The target is eukaryotic translation initiation factor 5A.

Target sequence: MADEIHDDENFQTGDSGASSTFPKQCSALRKNEHALLKGRPCKIVEMSTSKTGKHGHAKVHLVGIDIFTGKKYEDVCPSTHNMDVPFVKRKDFQLMAINDDGYVALLDMDSFEEKSDLKLPDGELGQQIKDVFEKDESGILITVVSAMGEEAIMAYKNMPKD

Starting minibinder sequence: SYLRELVEIAERGVARFARYVDRGEKDFARRAKRYVLLLFRDIYREQERIGEGVERYRARYRAIRRRLKELTERLNR

All structures and outcomes below are predictions from a structural model, and none has been verified by measurement.

## Round 1: position 40

Were the binder to take on F to L at position 40, the predicted result would be a large improvement in binding over the starting design. In the binder's second helix, F40 rests against target L107 and F112, and the smaller leucine keeps the F112 contact. Target E114 also gains contacts with binder Y44 and R65 and a hydrogen bond with binder Y61. Removing the bulky ring may let the neighboring side chains settle closer to the target. This variant becomes the template, the best design so far, on which the next mutations are made.

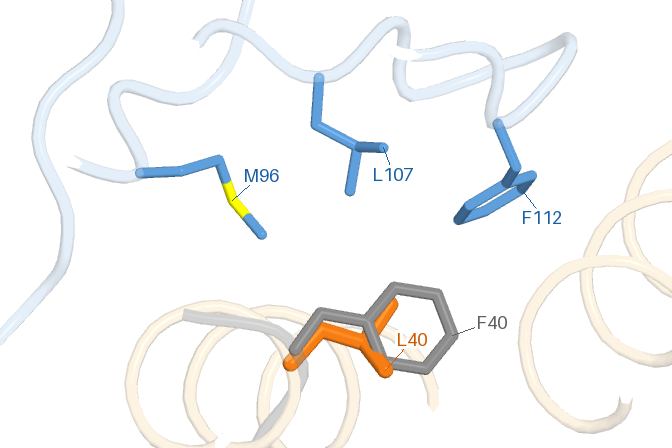
F to L at binder position 40, with the old side chain in gray, the new one in orange, and target M96, L107 and F112 in blue. Here and below, any dashes link polar atoms that lie close in one sampled model; the description keeps to bonds found in a majority of the models.

## Round 2: position 69

If K is changed to R at position 69, binding is expected to be comparable to the template's. Both residues lie against target S111 from the binder's third helix, and both are long and positively charged. A new hydrogen bond from binder R34 to the backbone of target K161 brings no evident benefit, and K69 stays.

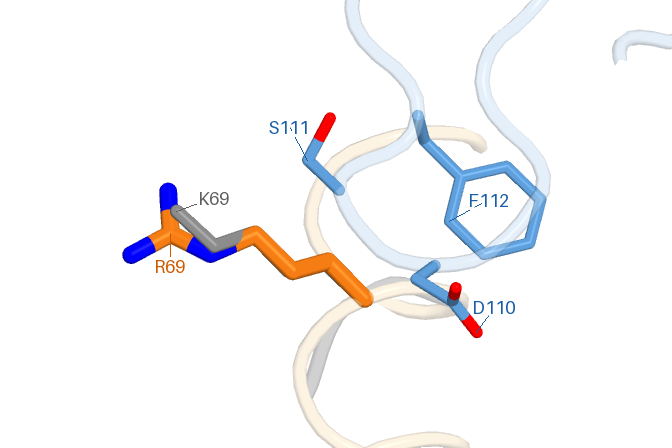
K to R at binder position 69, with target D110, S111 and F112.

## Round 3: position 72

Predicted binding after T to S at position 72 is on par with that of the template. The threonine, in the third helix, only grazes target M109, D110 and F112, while serine rests against F112. The methyl group that distinguishes the two appears dispensable here. The template keeps T72.

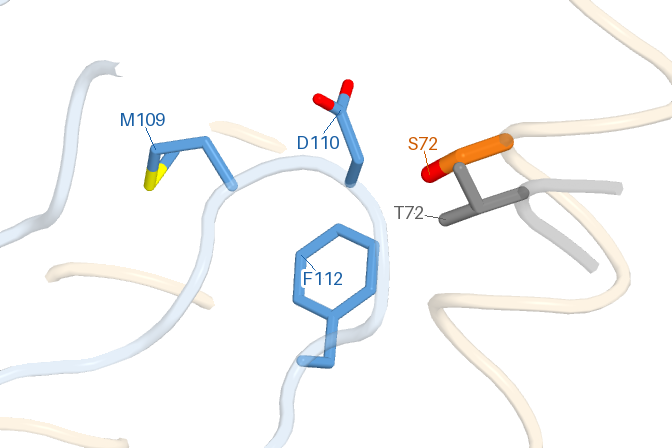
T to S at binder position 72, with target M109, D110 and F112.

## Round 4: position 26

The variant with K to R at position 26 looks, as modelled, like neither a better nor a worse binder than the template. Neither residue makes lasting contact with the target from this part of the second helix, and the charge is conserved. The mutation is not carried forward.

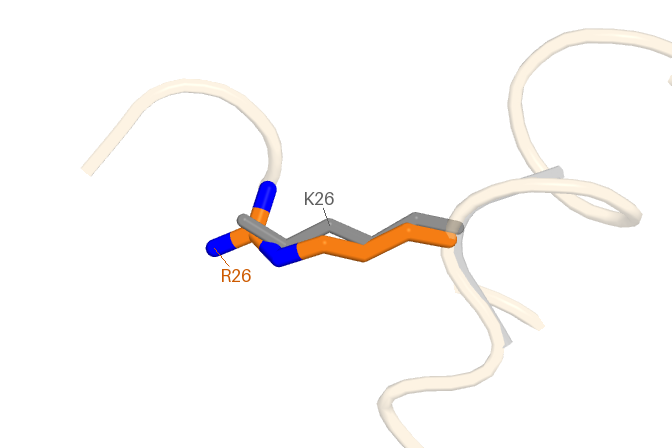
K to R at binder position 26, with no target residue near enough to draw.

## Round 5: position 40

Were the binder to take on L to V at position 40, little change in binding would be expected. Leucine reaches target F112, whereas the shorter valine only brushes target M96 and L107. Binder T72 gains contact with target F112, but binder Y61 and R65 lose their polar bonds to target E114, and binder R34 loses its hydrogen bond to the backbone of target S138. A smaller aliphatic residue thus seems acceptable despite these losses. L40 remains.

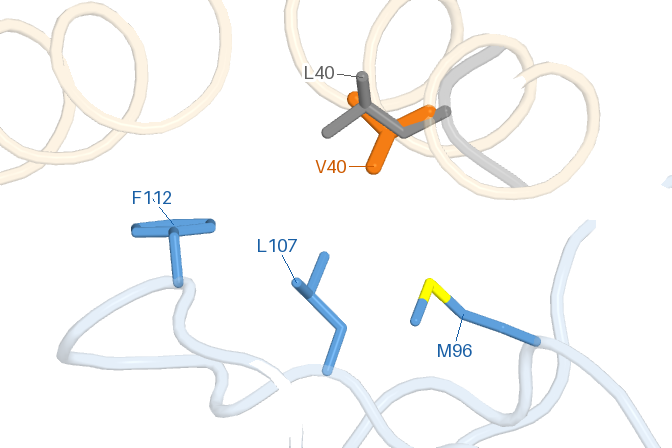
L to V at binder position 40, with target M96, L107 and F112.

## Round 6: position 76

If N is changed to D at position 76, binding is predicted to be similar to the template's. Near the end of the third helix, asparagine makes a glancing contact with target D110, and aspartate holds no steady contact at all. The original interaction probably contributes little. The template is unchanged.

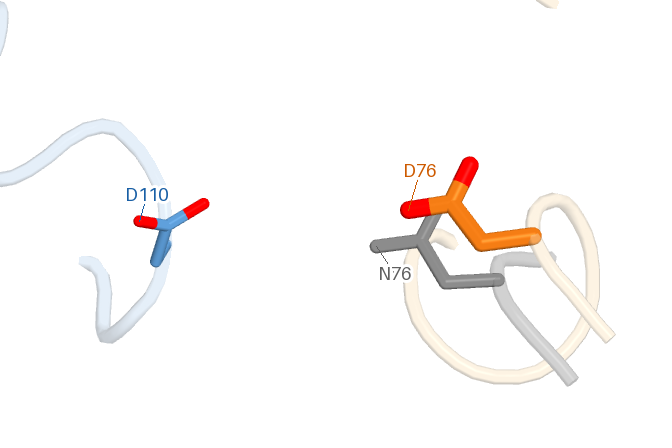
N to D at binder position 76, with target D110.

## Round 7: position 35

Computed binding after Y to P at position 35 is level with that of the template. Neither residue engages the target consistently. Proline lacks a backbone amide hydrogen and usually disrupts a helix, so this result within the second helix should not be read as evidence that the fold is unharmed. Y35 is retained.

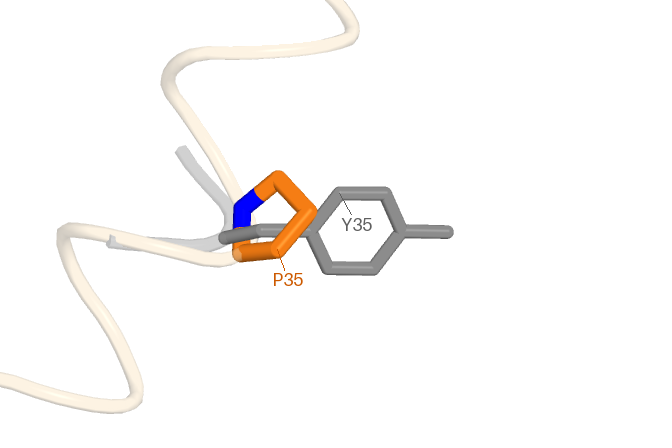
Y to P at binder position 35, with no target residue close enough to show.

## Round 8: position 68

The variant with L to A at position 68 looks, in the prediction, like a better binder than the template. Both residues sit against target F112 from the third helix, so the contacts alone do not explain the gain. Alanine favors helices and takes up less space, which may let the target's aromatic ring fit more comfortably. This variant, carrying L40 and A68, becomes the template.

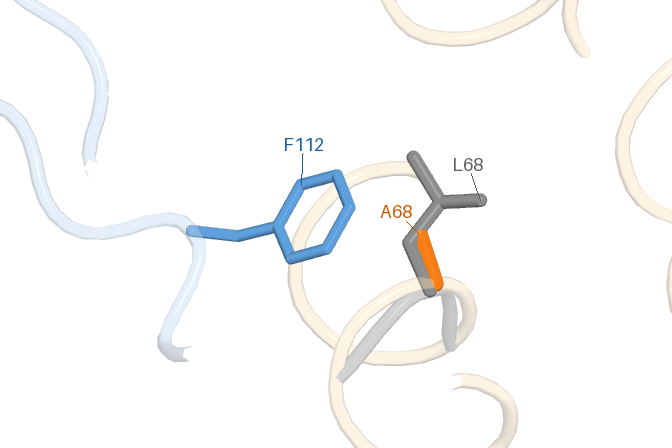
L to A at binder position 68, with target F112.

## Round 9: position 37

Were the binder to take on L to R at position 37, the predicted result would be weaker binding than the template's. This second-helix leucine contacts target M109, F112 and M159 and forms a backbone hydrogen bond with target Q94. Arginine loses the M159 contact, keeps the others and adds another hydrogen bond to Q94, while binder T72 meets target D110. These additions probably fail to repay the cost of placing a charge among nonpolar side chains. L37 stays.

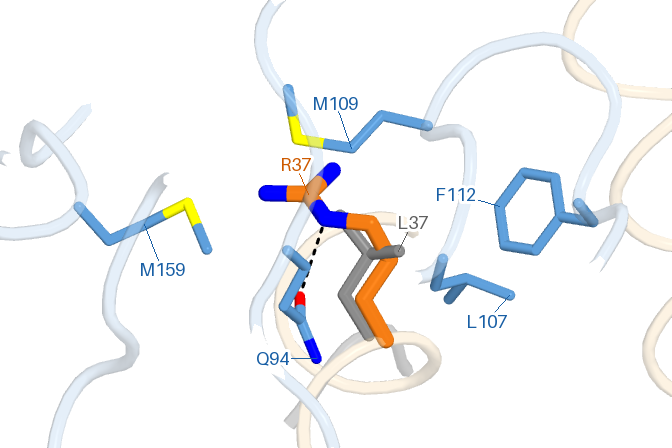
L to R at binder position 37, with target Q94, L107, M109, F112 and M159.

## Round 10: position 61

If Y is changed to K at position 61, binding is expected to remain comparable to the template's. The third-helix tyrosine hydrogen-bonds to target E114, which lysine scarcely reaches despite its complementary charge. Binder Y44 forms a hydrogen bond to E114 instead and leaves target A97 and A105. Binder K33 gains a salt bridge with target D110 and binder R41 meets target F133, while binder L37 loses target M159. The gains and losses may roughly cancel, and Y61 is kept.

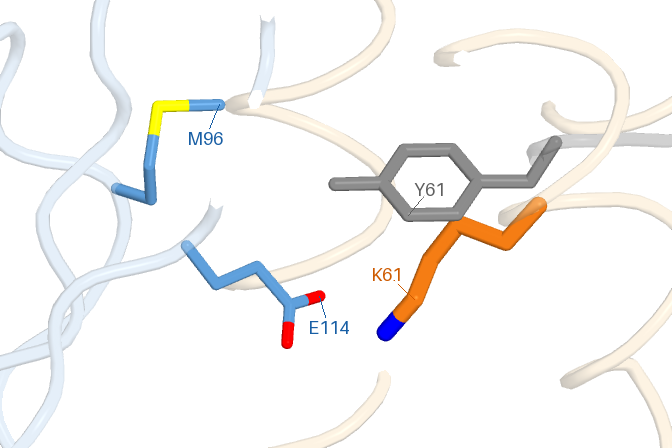
Y to K at binder position 61, with target M96 and E114.

## Round 11: position 40

Predicted binding after L to K at position 40 is far worse than that of the template. Leucine in this template lies against target L107 and F112. The lysine variant cannot be placed reliably on the target, so its contacts are unknown. A likely explanation is that this hydrophobic patch would strip water from the charged amine without offering a partner in return. The mutation is discarded.

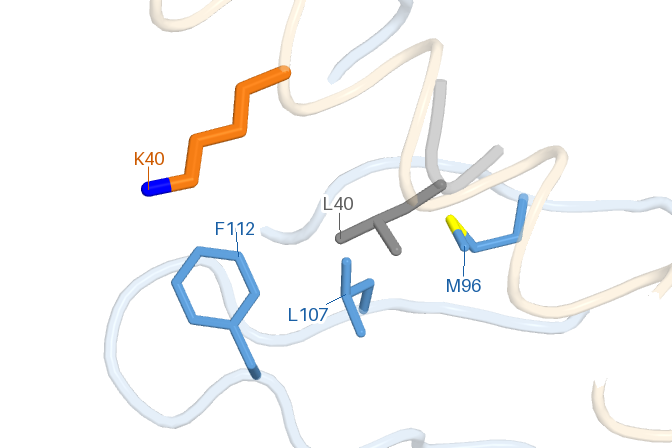
L to K at binder position 40, with the variant overlaid on the template's pose beside target M96, L107 and F112.

## Round 12: position 41

The variant with R to N at position 41 is modelled as a far worse binder than the template. From the second helix, arginine lies along target M96 and forms a salt bridge with target D136. Asparagine keeps the M96 contact and hydrogen-bonds to the backbone of target L95, but the salt bridge disappears, as does the bond between binder Y61 and target E114. A short, neutral residue apparently cannot replace arginine's reach and charge. R41 remains.

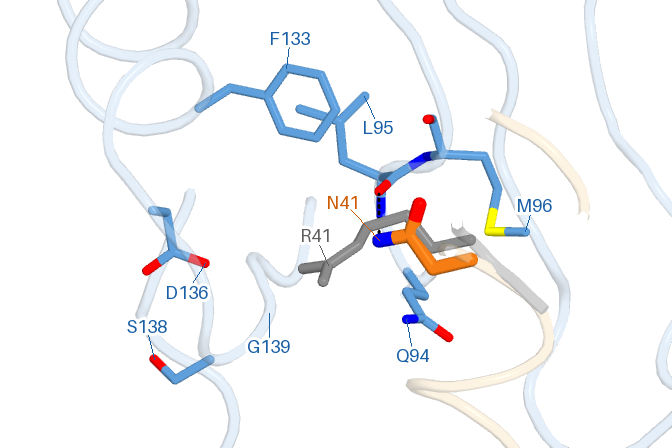
R to N at binder position 41, with target residues including L95, M96, F133 and D136.

## Round 13: position 36

Were the binder to take on V to I at position 36, predicted binding would be essentially unchanged. Although this position adjoins binder L37, neither valine nor isoleucine maintains contact with the target. A salt bridge appears between binder K33 and target D110 without a clear benefit. The template keeps V36.

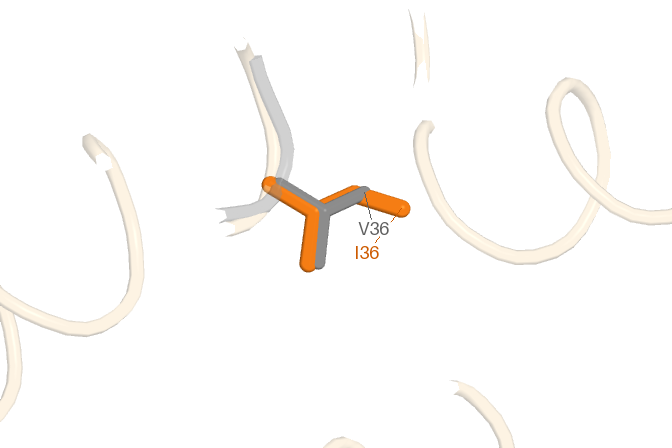
V to I at binder position 36, with no target residue near enough to draw.

## Round 14: position 69

If K is changed to Y at position 69, binding is predicted to be much poorer than the template's. Lysine rests on target S111 and F112. In the variant the binder docks differently, with tyrosine contacting target Q94 and M96 and hydrogen-bonding to Q94. These contacts belong to another arrangement and do not simply add to the existing interface. The rigid ring may fit the original site less well than a flexible chain. K69 is retained.

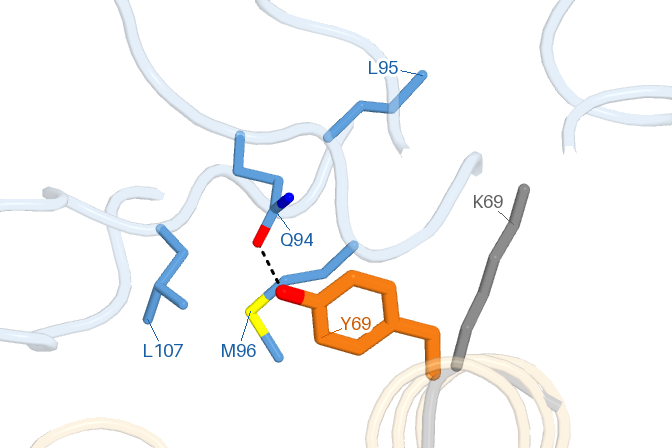
K to Y at binder position 69, with the old binder overlaid on the new pose beside target Q94, L95, M96 and L107.

## Round 15: position 76

Modelled binding after N to E at position 76 is on par with that of the template. Like aspartate, glutamate gives up the faint contact with target D110. Binder R41 gains packing against target D136 and a hydrogen bond to the target's E137 backbone, and binder R45 bonds to the target's M96 backbone. Binder L37 and L38 lose target M159 and S138, respectively. Position 76 again appears peripheral, and N76 stays.

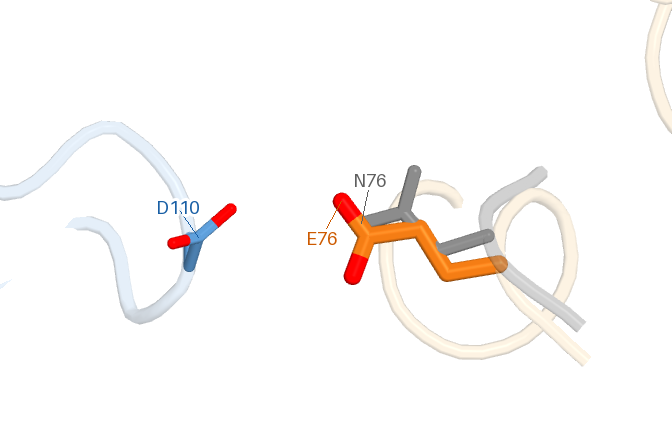
N to E at binder position 76, with target D110.

## Round 16: position 65

The variant with R to S at position 65 looks neither better nor worse than the template in predicted binding. This third-helix arginine lies against target F112 and E114, forming a hydrogen bond with the backbone of the first and a salt bridge with the second. Serine only skims F112. Binder Y44 replaces binder Y61 in hydrogen-bonding to target E114, and binder L37 loses target M159. The contacts do not explain why such losses cost so little. R65 is kept.

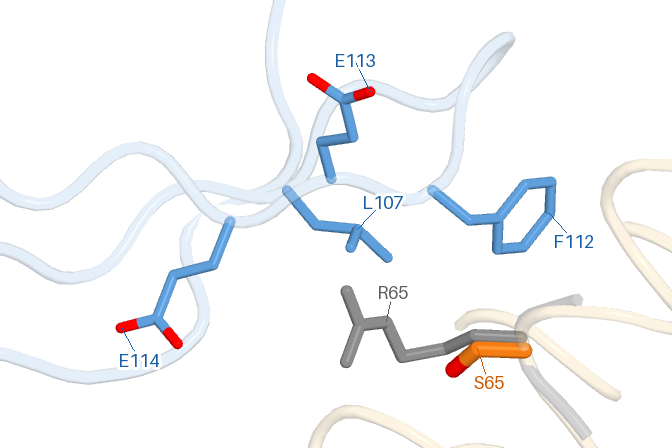
R to S at binder position 65, with target L107, F112, E113 and E114.

## Round 17: position 69

Were the binder to take on K to E at position 69, no appreciable change in binding would be expected. Glutamate rests against target S111 and F112, as lysine does. Since arginine and glutamate are tolerated and tyrosine is not, shape and flexibility probably matter more here than charge. The template is unchanged.

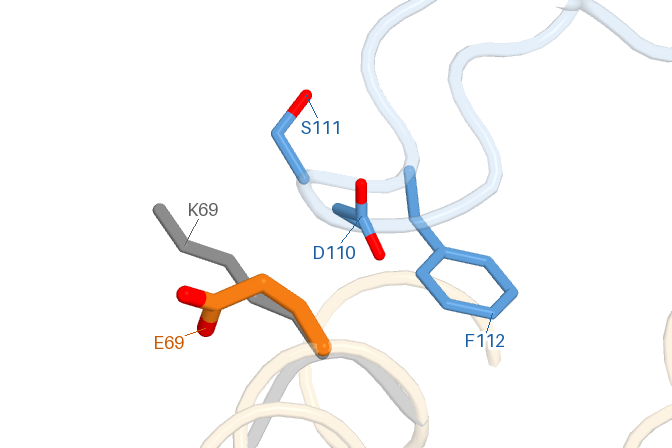
K to E at binder position 69, with target D110, S111 and F112.

## Round 18: position 41

If R is changed to E at position 41, binding is predicted to be poorer than the template's. Glutamate keeps the contact with target M96 and hydrogen-bonds to target Q94, but loses the salt bridge with target D136. Binder T72 gains target F112, and binder L38 loses target S138. Both replacements of R41 forfeit the salt bridge, which suggests that it matters, although charge alone does not explain why glutamate costs less than asparagine. R41 stays.

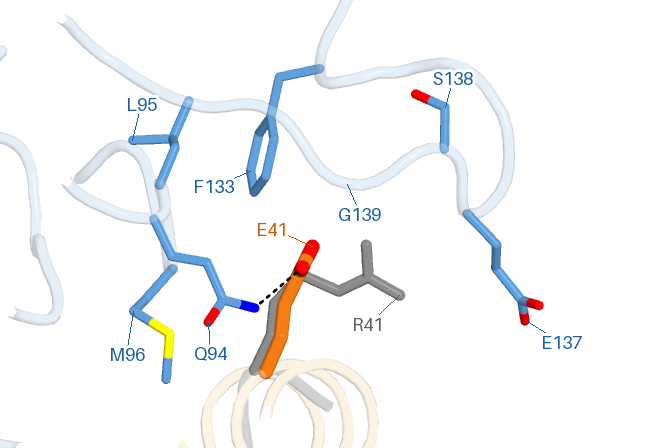
R to E at binder position 41, with target residues including Q94, M96, F133 and S138.

## Final design and interface preferences

The best design carries F to L at position 40 and L to A at position 68. It is predicted to bind far better than the starting design, and its interface is modelled with confidence.

Final sequence: SYLRELVEIAERGVARFARYVDRGEKDFARRAKRYVLLLLRDIYREQERIGEGVERYRARYRAIRRRAKELTERLNR

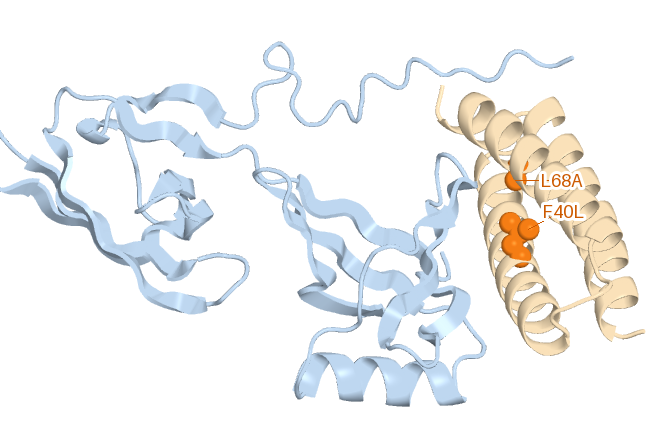
The whole final complex, with the target in pale blue, the binder in pale orange and the side chains that differ from the start as orange spheres.

The predictions favor modestly sized nonpolar side chains around target F112 and the nearby L107, M109 and M159. On the binder, this means leucine at position 37, leucine or valine at 40, and alanine at 68. Extra bulk, as with F40 or L68, is disfavored, and so is a positive charge, as with R37 or K40.

Beside this patch, the predictions favor arginine at binder position 41, which can lie along target M96 and still reach target D136. Neither asparagine nor glutamate substitutes for it, even though each forms a new hydrogen bond. Binder position 69 accepts a flexible side chain of either charge, but tyrosine is best avoided there.

Binder Y61 and R65 engage target E114, yet each tolerates its one tested replacement, and the mutations at positions 26, 35, 36, 72 and 76 make little predicted difference. Binder K33, R34, L38, Y44 and R45 complete the modelled interface, but their preferences remain untested.